# Fitting a minibinder to catechol 2,3-dioxygenase

The surface in play on this Rhodobacterales catechol 2,3-dioxygenase consists of two helices and their neighboring loops, with small nonpolar side chains flanked by charged ones. A 94-residue minibinder lays two helices of its own across it.

Target: MTAYLEHANVTVSNPEQTAAWMEDIFGWKIRWQGDAMESGHTIHIGSETSYVALYAPDASPTNGPRSYDTRGGLNHLALVVDDFEDTRAKVIAAGFTPGDIHSYEPGQRFYFKDDNNIEFEVVHYGTPPLT

Starting binder: NEKLEELRENLENLLEEKEEMIAFFGRVVTNAAALIEEFEEAGDDEKAEELLRFLIRHTRVFIKSMARIEKKIERVEEKIEEEEEREGGGEGRQ

Structures and binding changes alike come from computer prediction, not from the lab. Each mutant is built on the incumbent, the best design so far, and compared with it. Swaps are always in the binder, and target residues are labeled as such.

## 1. L14K/R57H

The L14K/R57H mutant is predicted to bind far more strongly than the starting design. On the first helix, L14 only grazes target S60, whereas K14 hydrogen-bonds to the backbone of target D58. On the second, R57 forms salt bridges with target E23 and D24. H57 instead rests against target A20 and E23 and hydrogen-bonds to D24.

A compact ring may suit this spot better than a long, flexible charge, though either swap could drive the gain. Both carry forward.

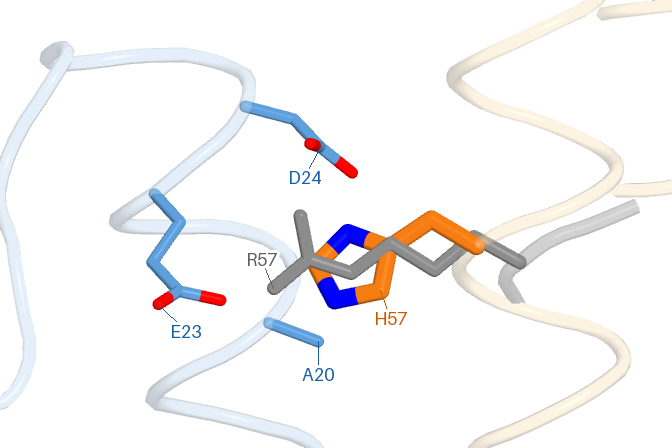
R57H beside target A20, E23 and D24, with the old side chain gray, the new one orange and target residues blue. Throughout, dashed lines are the polar contacts of just the one model drawn; the text goes by what most predictions agree on, which may be fewer bonds.

## 2. N10V/L35W

Per the model, N10V/L35W moves binding downward. Position 10 has no lasting contact either way. W35 meets the same target I92 and A93 as leucine, so its bulk buys no new partner, and binder E17 loses its packing against target S13. The incumbent stays.

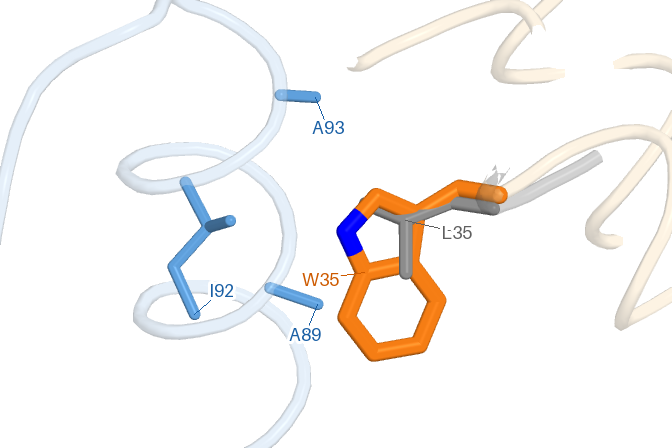
L35W with target A89, I92 and A93.

## 3. N31G/L35I/L51Y

For N31G/L35I/L51Y, predicted affinity falls. Glycine gives up N31's hydrogen bond to the backbone of target I92. I35 adds target A89 to its contacts, and Y51 spreads over target A89, K90 and A93, while binder E50 stops packing against that lysine. The lost hydrogen bond may outweigh the added packing, but the swaps are not separated. None is kept.

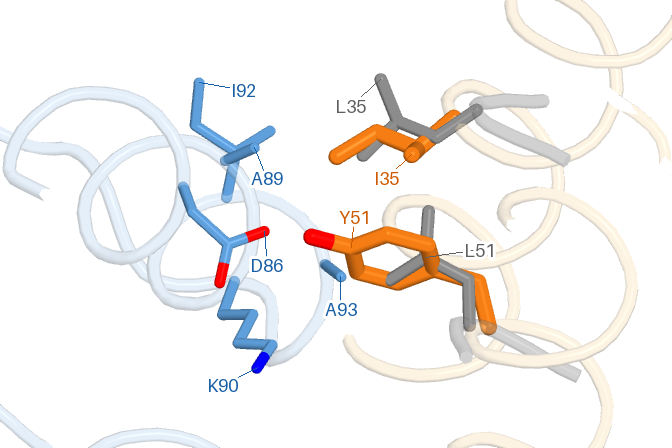
L35I and L51Y with target D86, A89, K90, I92 and A93.

## 4. F24H/A33T

With F24H/A33T, the binder is expected to bind more strongly. F24 lies against target Q17, W21 and F96. H24 keeps the F96 contact, adds target G95, and hydrogen-bonds to target Q17 and the backbone of A94.

Histidine offers a flat ring with polar atoms, a plausible match for exposed backbone at a helix end. Position 33 stays out of contact, making H24 the likelier cause. Both swaps join the incumbent.

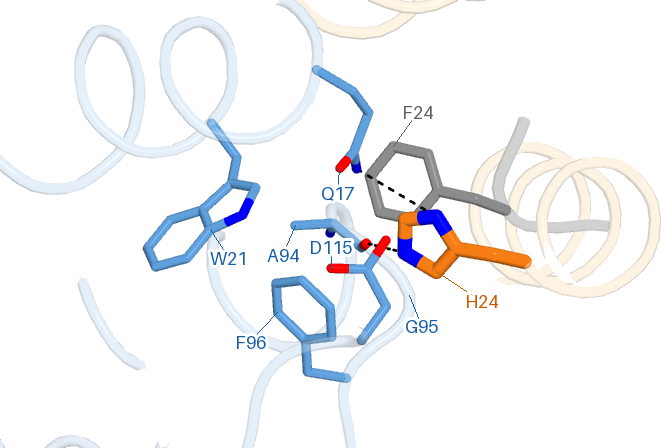
F24H among target Q17, W21, A94, G95, F96 and D115.

## 5. L51A/F54Y/K72E

Modeled binding drops sharply after L51A/F54Y/K72E. Y54 retains phenylalanine's contacts with target D24, A93 and A94, and even adds a hydrogen bond to A94's backbone. A51 and E72 lose faint contacts with target A93 and D58, respectively, and binder L35 comes off target I92.

These small changes do not readily explain so large a loss. The mutant is dropped.

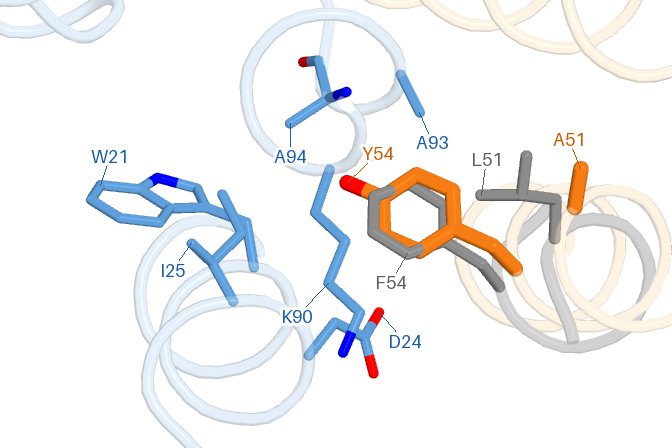
F54Y and L51A with target W21, D24, K90, A93 and A94.

## 6. N10D/F54V

Predicted affinity is about flat for N10D/F54V. D10 reaches the target loop that N10 misses, touching A59 and hydrogen-bonding to the backbone of S60. V54 keeps target D24 but gives up A93 and A94. Elsewhere, binder A32 and H57 gain packing while H58 and V61 lose some. The large ring at 54 looks dispensable, but the incumbent stands.

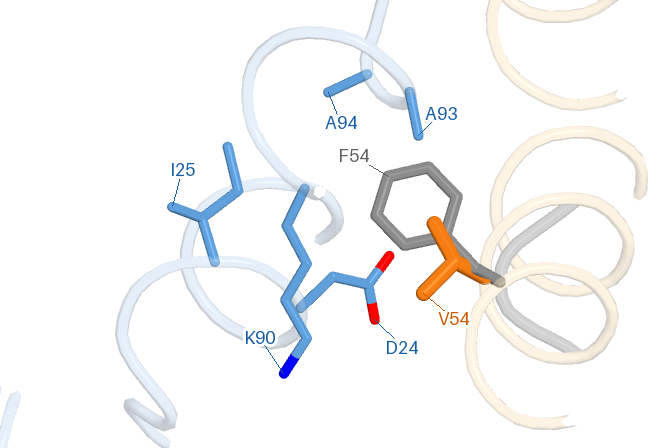
F54V near target D24, K90, A93 and A94.

## 7. F54V/H58L/K64R

The F54V/H58L/K64R mutant is computed to bind more strongly. V54 again touches only target D24. L58 gives up histidine's hydrogen bond to that aspartate but keeps target A20 and W21 and adds A94. R64, previously an unengaged lysine, just brushes target E16.

Leucine suits this nonpolar patch and takes over a contact that the smaller residue at 54 vacates, so the two may cooperate. All three swaps carry forward.

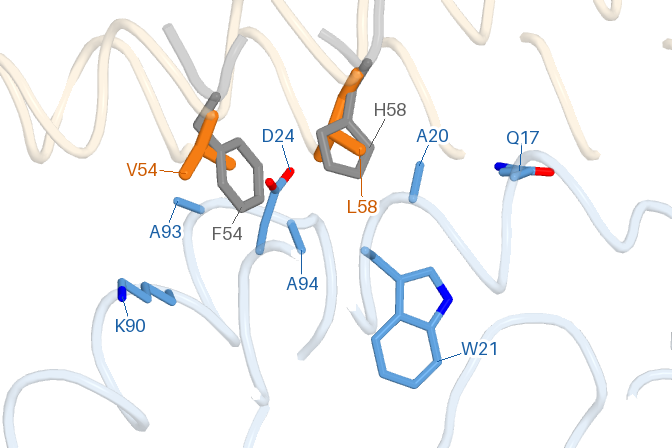
H58L and F54V with target A20, W21, D24, A93 and A94.

## 8. N31M/L58N

After N31M/L58N, the model has binding going down. M31 lies against target I92 and G95 but cannot make asparagine's side-chain hydrogen bond, and binder R27 loses its own bond to G95's backbone. N58 abandons leucine's packing on target A20, W21 and A94 for glancing contacts.

Putting a greasy group at a polar site and a polar group at a greasy one could each hurt. Neither is kept.

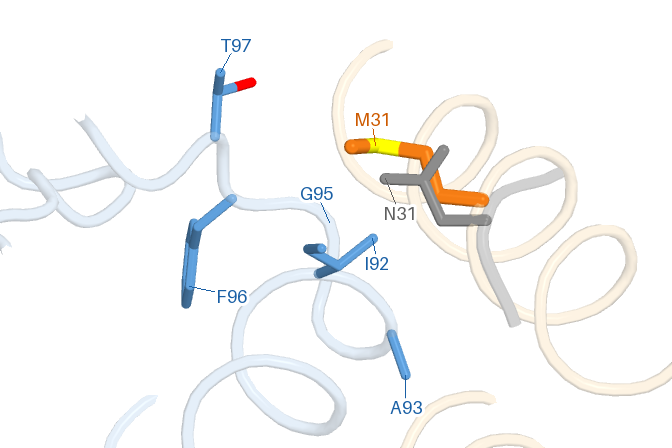
N31M beside target I92, A93, G95 and F96.

## 9. S65L/K71R

The affinity prediction for S65L/K71R is level. L65 trades serine's hydrogen bond to target N14 for packing against N14, E16 and Q17, while binder V61 loses Q17. Position 71 stays clear of the target. The exchange looks even, and the incumbent remains.

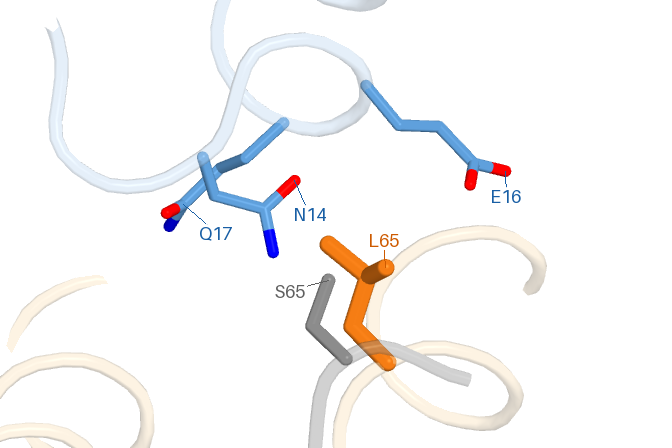
S65L with target N14, E16 and Q17.

## 10. N13S/V54Y/H57I

N13S/V54Y/H57I is predicted to bind far more weakly. Position 13 is marginal before and after. Y54 extends beyond target D24 to W21, K90, A93 and A94, but I57 loses histidine's packing and hydrogen bond with D24, and binder L58 loses target A20.

Tyrosine has now accompanied two large losses and may displace its neighbors, although the missing H57 could matter as much here. The mutant is set aside.

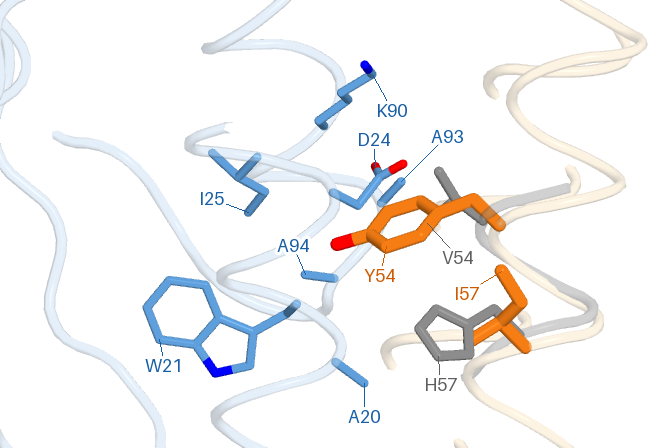
V54Y and H57I with target A20, W21, D24, K90, A93 and A94.

## 11. N10D/K79E

In the model, N10D/K79E moves binding neither up nor down. D10 turns a faint approach into packing on target A59 and a hydrogen bond to S60's backbone, while position 79 stays off the interface. A bond to an exposed loop may do little more than replace one to water. The incumbent holds.

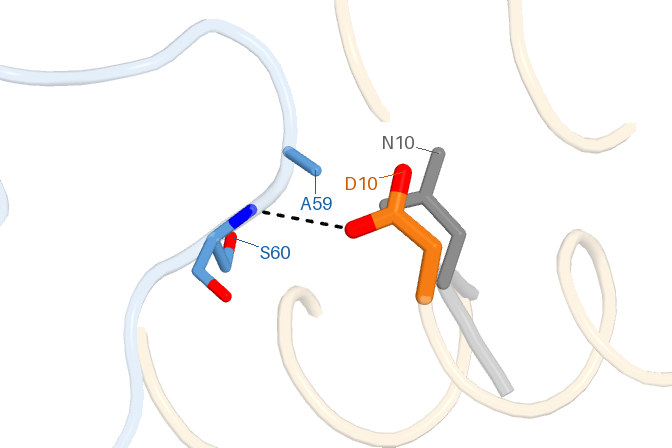
N10D beside target A59 and S60.

## 12. E17D/S65L

Expected affinity stays about the same with E17D/S65L. The shorter D17 preserves the hydrogen bond to target S60 but loses target S13. L65 again trades its polar contact for packing, and binder K14 loses its bond to target D58. This edge appears forgiving, and neither swap is adopted.

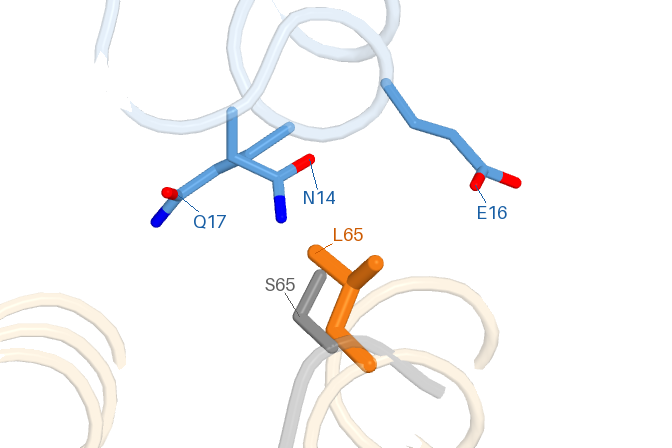
S65L against target N14, E16 and Q17.

## 13. N10D/G89L

N10D/G89L is modeled to bind about as strongly as the incumbent. D10 repeats its contacts with target A59 and S60, and binder position 89, in a loop, has no lasting contact as either residue. Nothing carries forward.

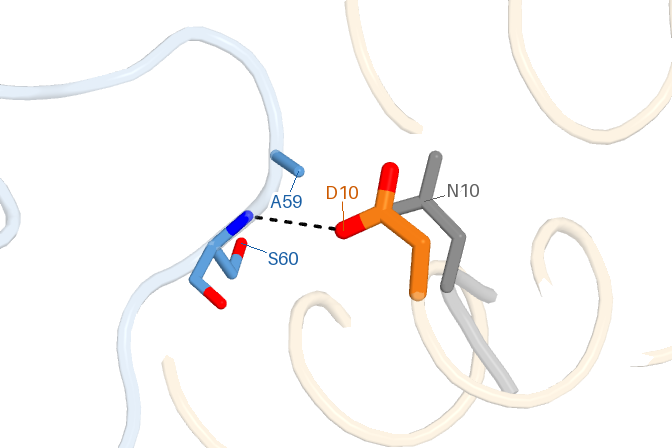
N10D with target A59 and S60.

## 14. F62L/K79E

Computed binding holds steady after F62L/K79E. L62 skims target Q17, which F62 does not engage, and position 79 again makes no contact. With the interface hardly changed, the incumbent stays.

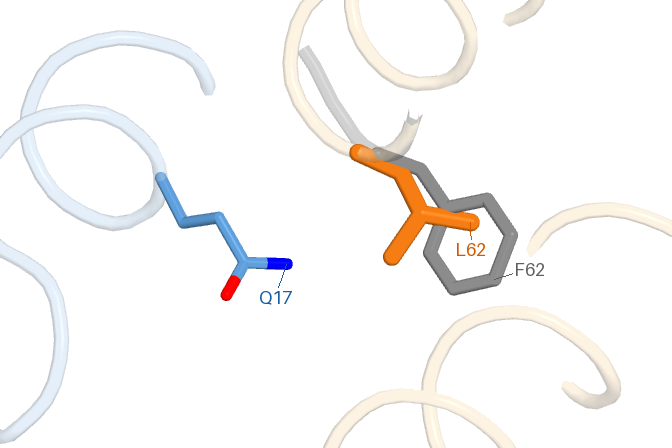
F62L near target Q17.

## 15. F62L/S65L

For F62L/S65L, predicted affinity is flat. Both leucines now pack against target Q17, with L65 also covering N14 and E16 in place of serine's hydrogen bond. Binder R27 gains a salt bridge to target D115, but H24 loses target G95 and F96, and V61 loses Q17. Gains and losses may cancel, and the mutant is not kept.

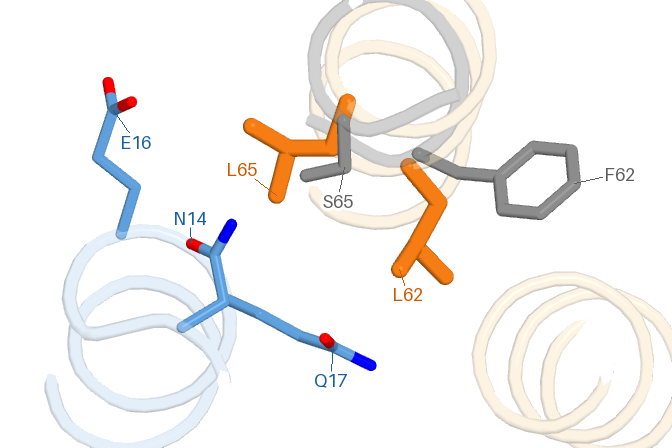
S65L and F62L with target N14, E16 and Q17.

## 16. E9Q/S65L/E85A

The model puts E9Q/S65L/E85A roughly level with the incumbent. Positions 9 and 85 stay off the target, and L65 makes its usual trade. Binder H24 and R27 pick up target D115, while K14 loses its hydrogen bond and V61 loses target Q17. The incumbent remains.

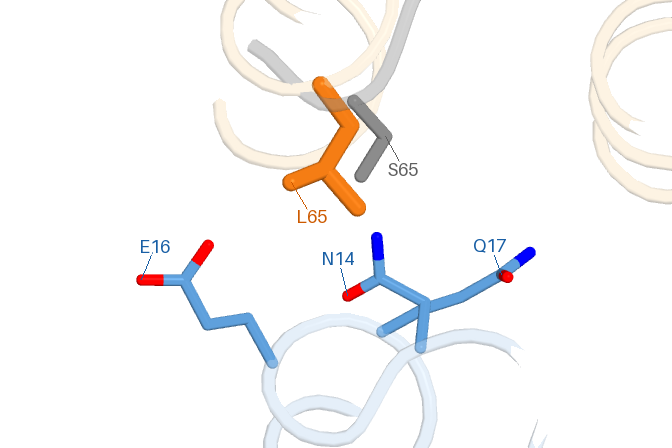
S65L alongside target N14, E16 and Q17.

## What this target wants

The best design is mutant 7, which carries L14K/F24H/A33T/F54V/H57 in place of R57/H58L/K64R. It is predicted to bind far more strongly than the start, with a confidently modeled interface.

Final binder: NEKLEELRENLENKLEEKEEMIAHFGRVVTNATALIEEFEEAGDDEKAEELLRVLIHLTRVFIRSMARIEKKIERVEEKIEEEEEREGGGEGRQ

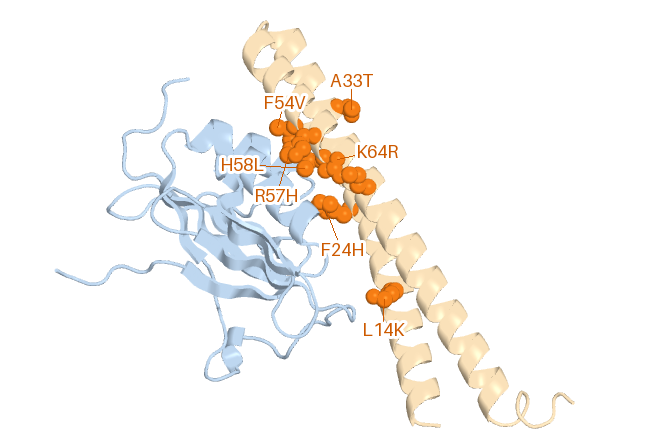
The final complex, with the target pale blue, the binder pale orange and side chains that differ from the start as orange spheres.

The predictions favor a center of modest nonpolar side chains. Binder V28, A32 and L35 cover the target helix from A89 to A94, while L58 sits on target A20, W21 and A94, with V54 and V61 on either side.

Around that center, they favor hydrogen-bonding groups: binder H24, R27 and N31 for the backbone of target A94, G95 and I92, H57 for target D24, and K14 and E17 for the loop holding target D58 and S60. Binder K47, E50 and R68 supply complementary charges for target D86, K90 and E16, though these positions go untested.

They disfavor mutants with tryptophan at binder position 35, tyrosine at 51 or 54, asparagine at 58, or the loss of N31 or H57, with the caveat that every swap comes with others. Extra contacts from binder positions 10, 62 and 65 bring no predicted gain.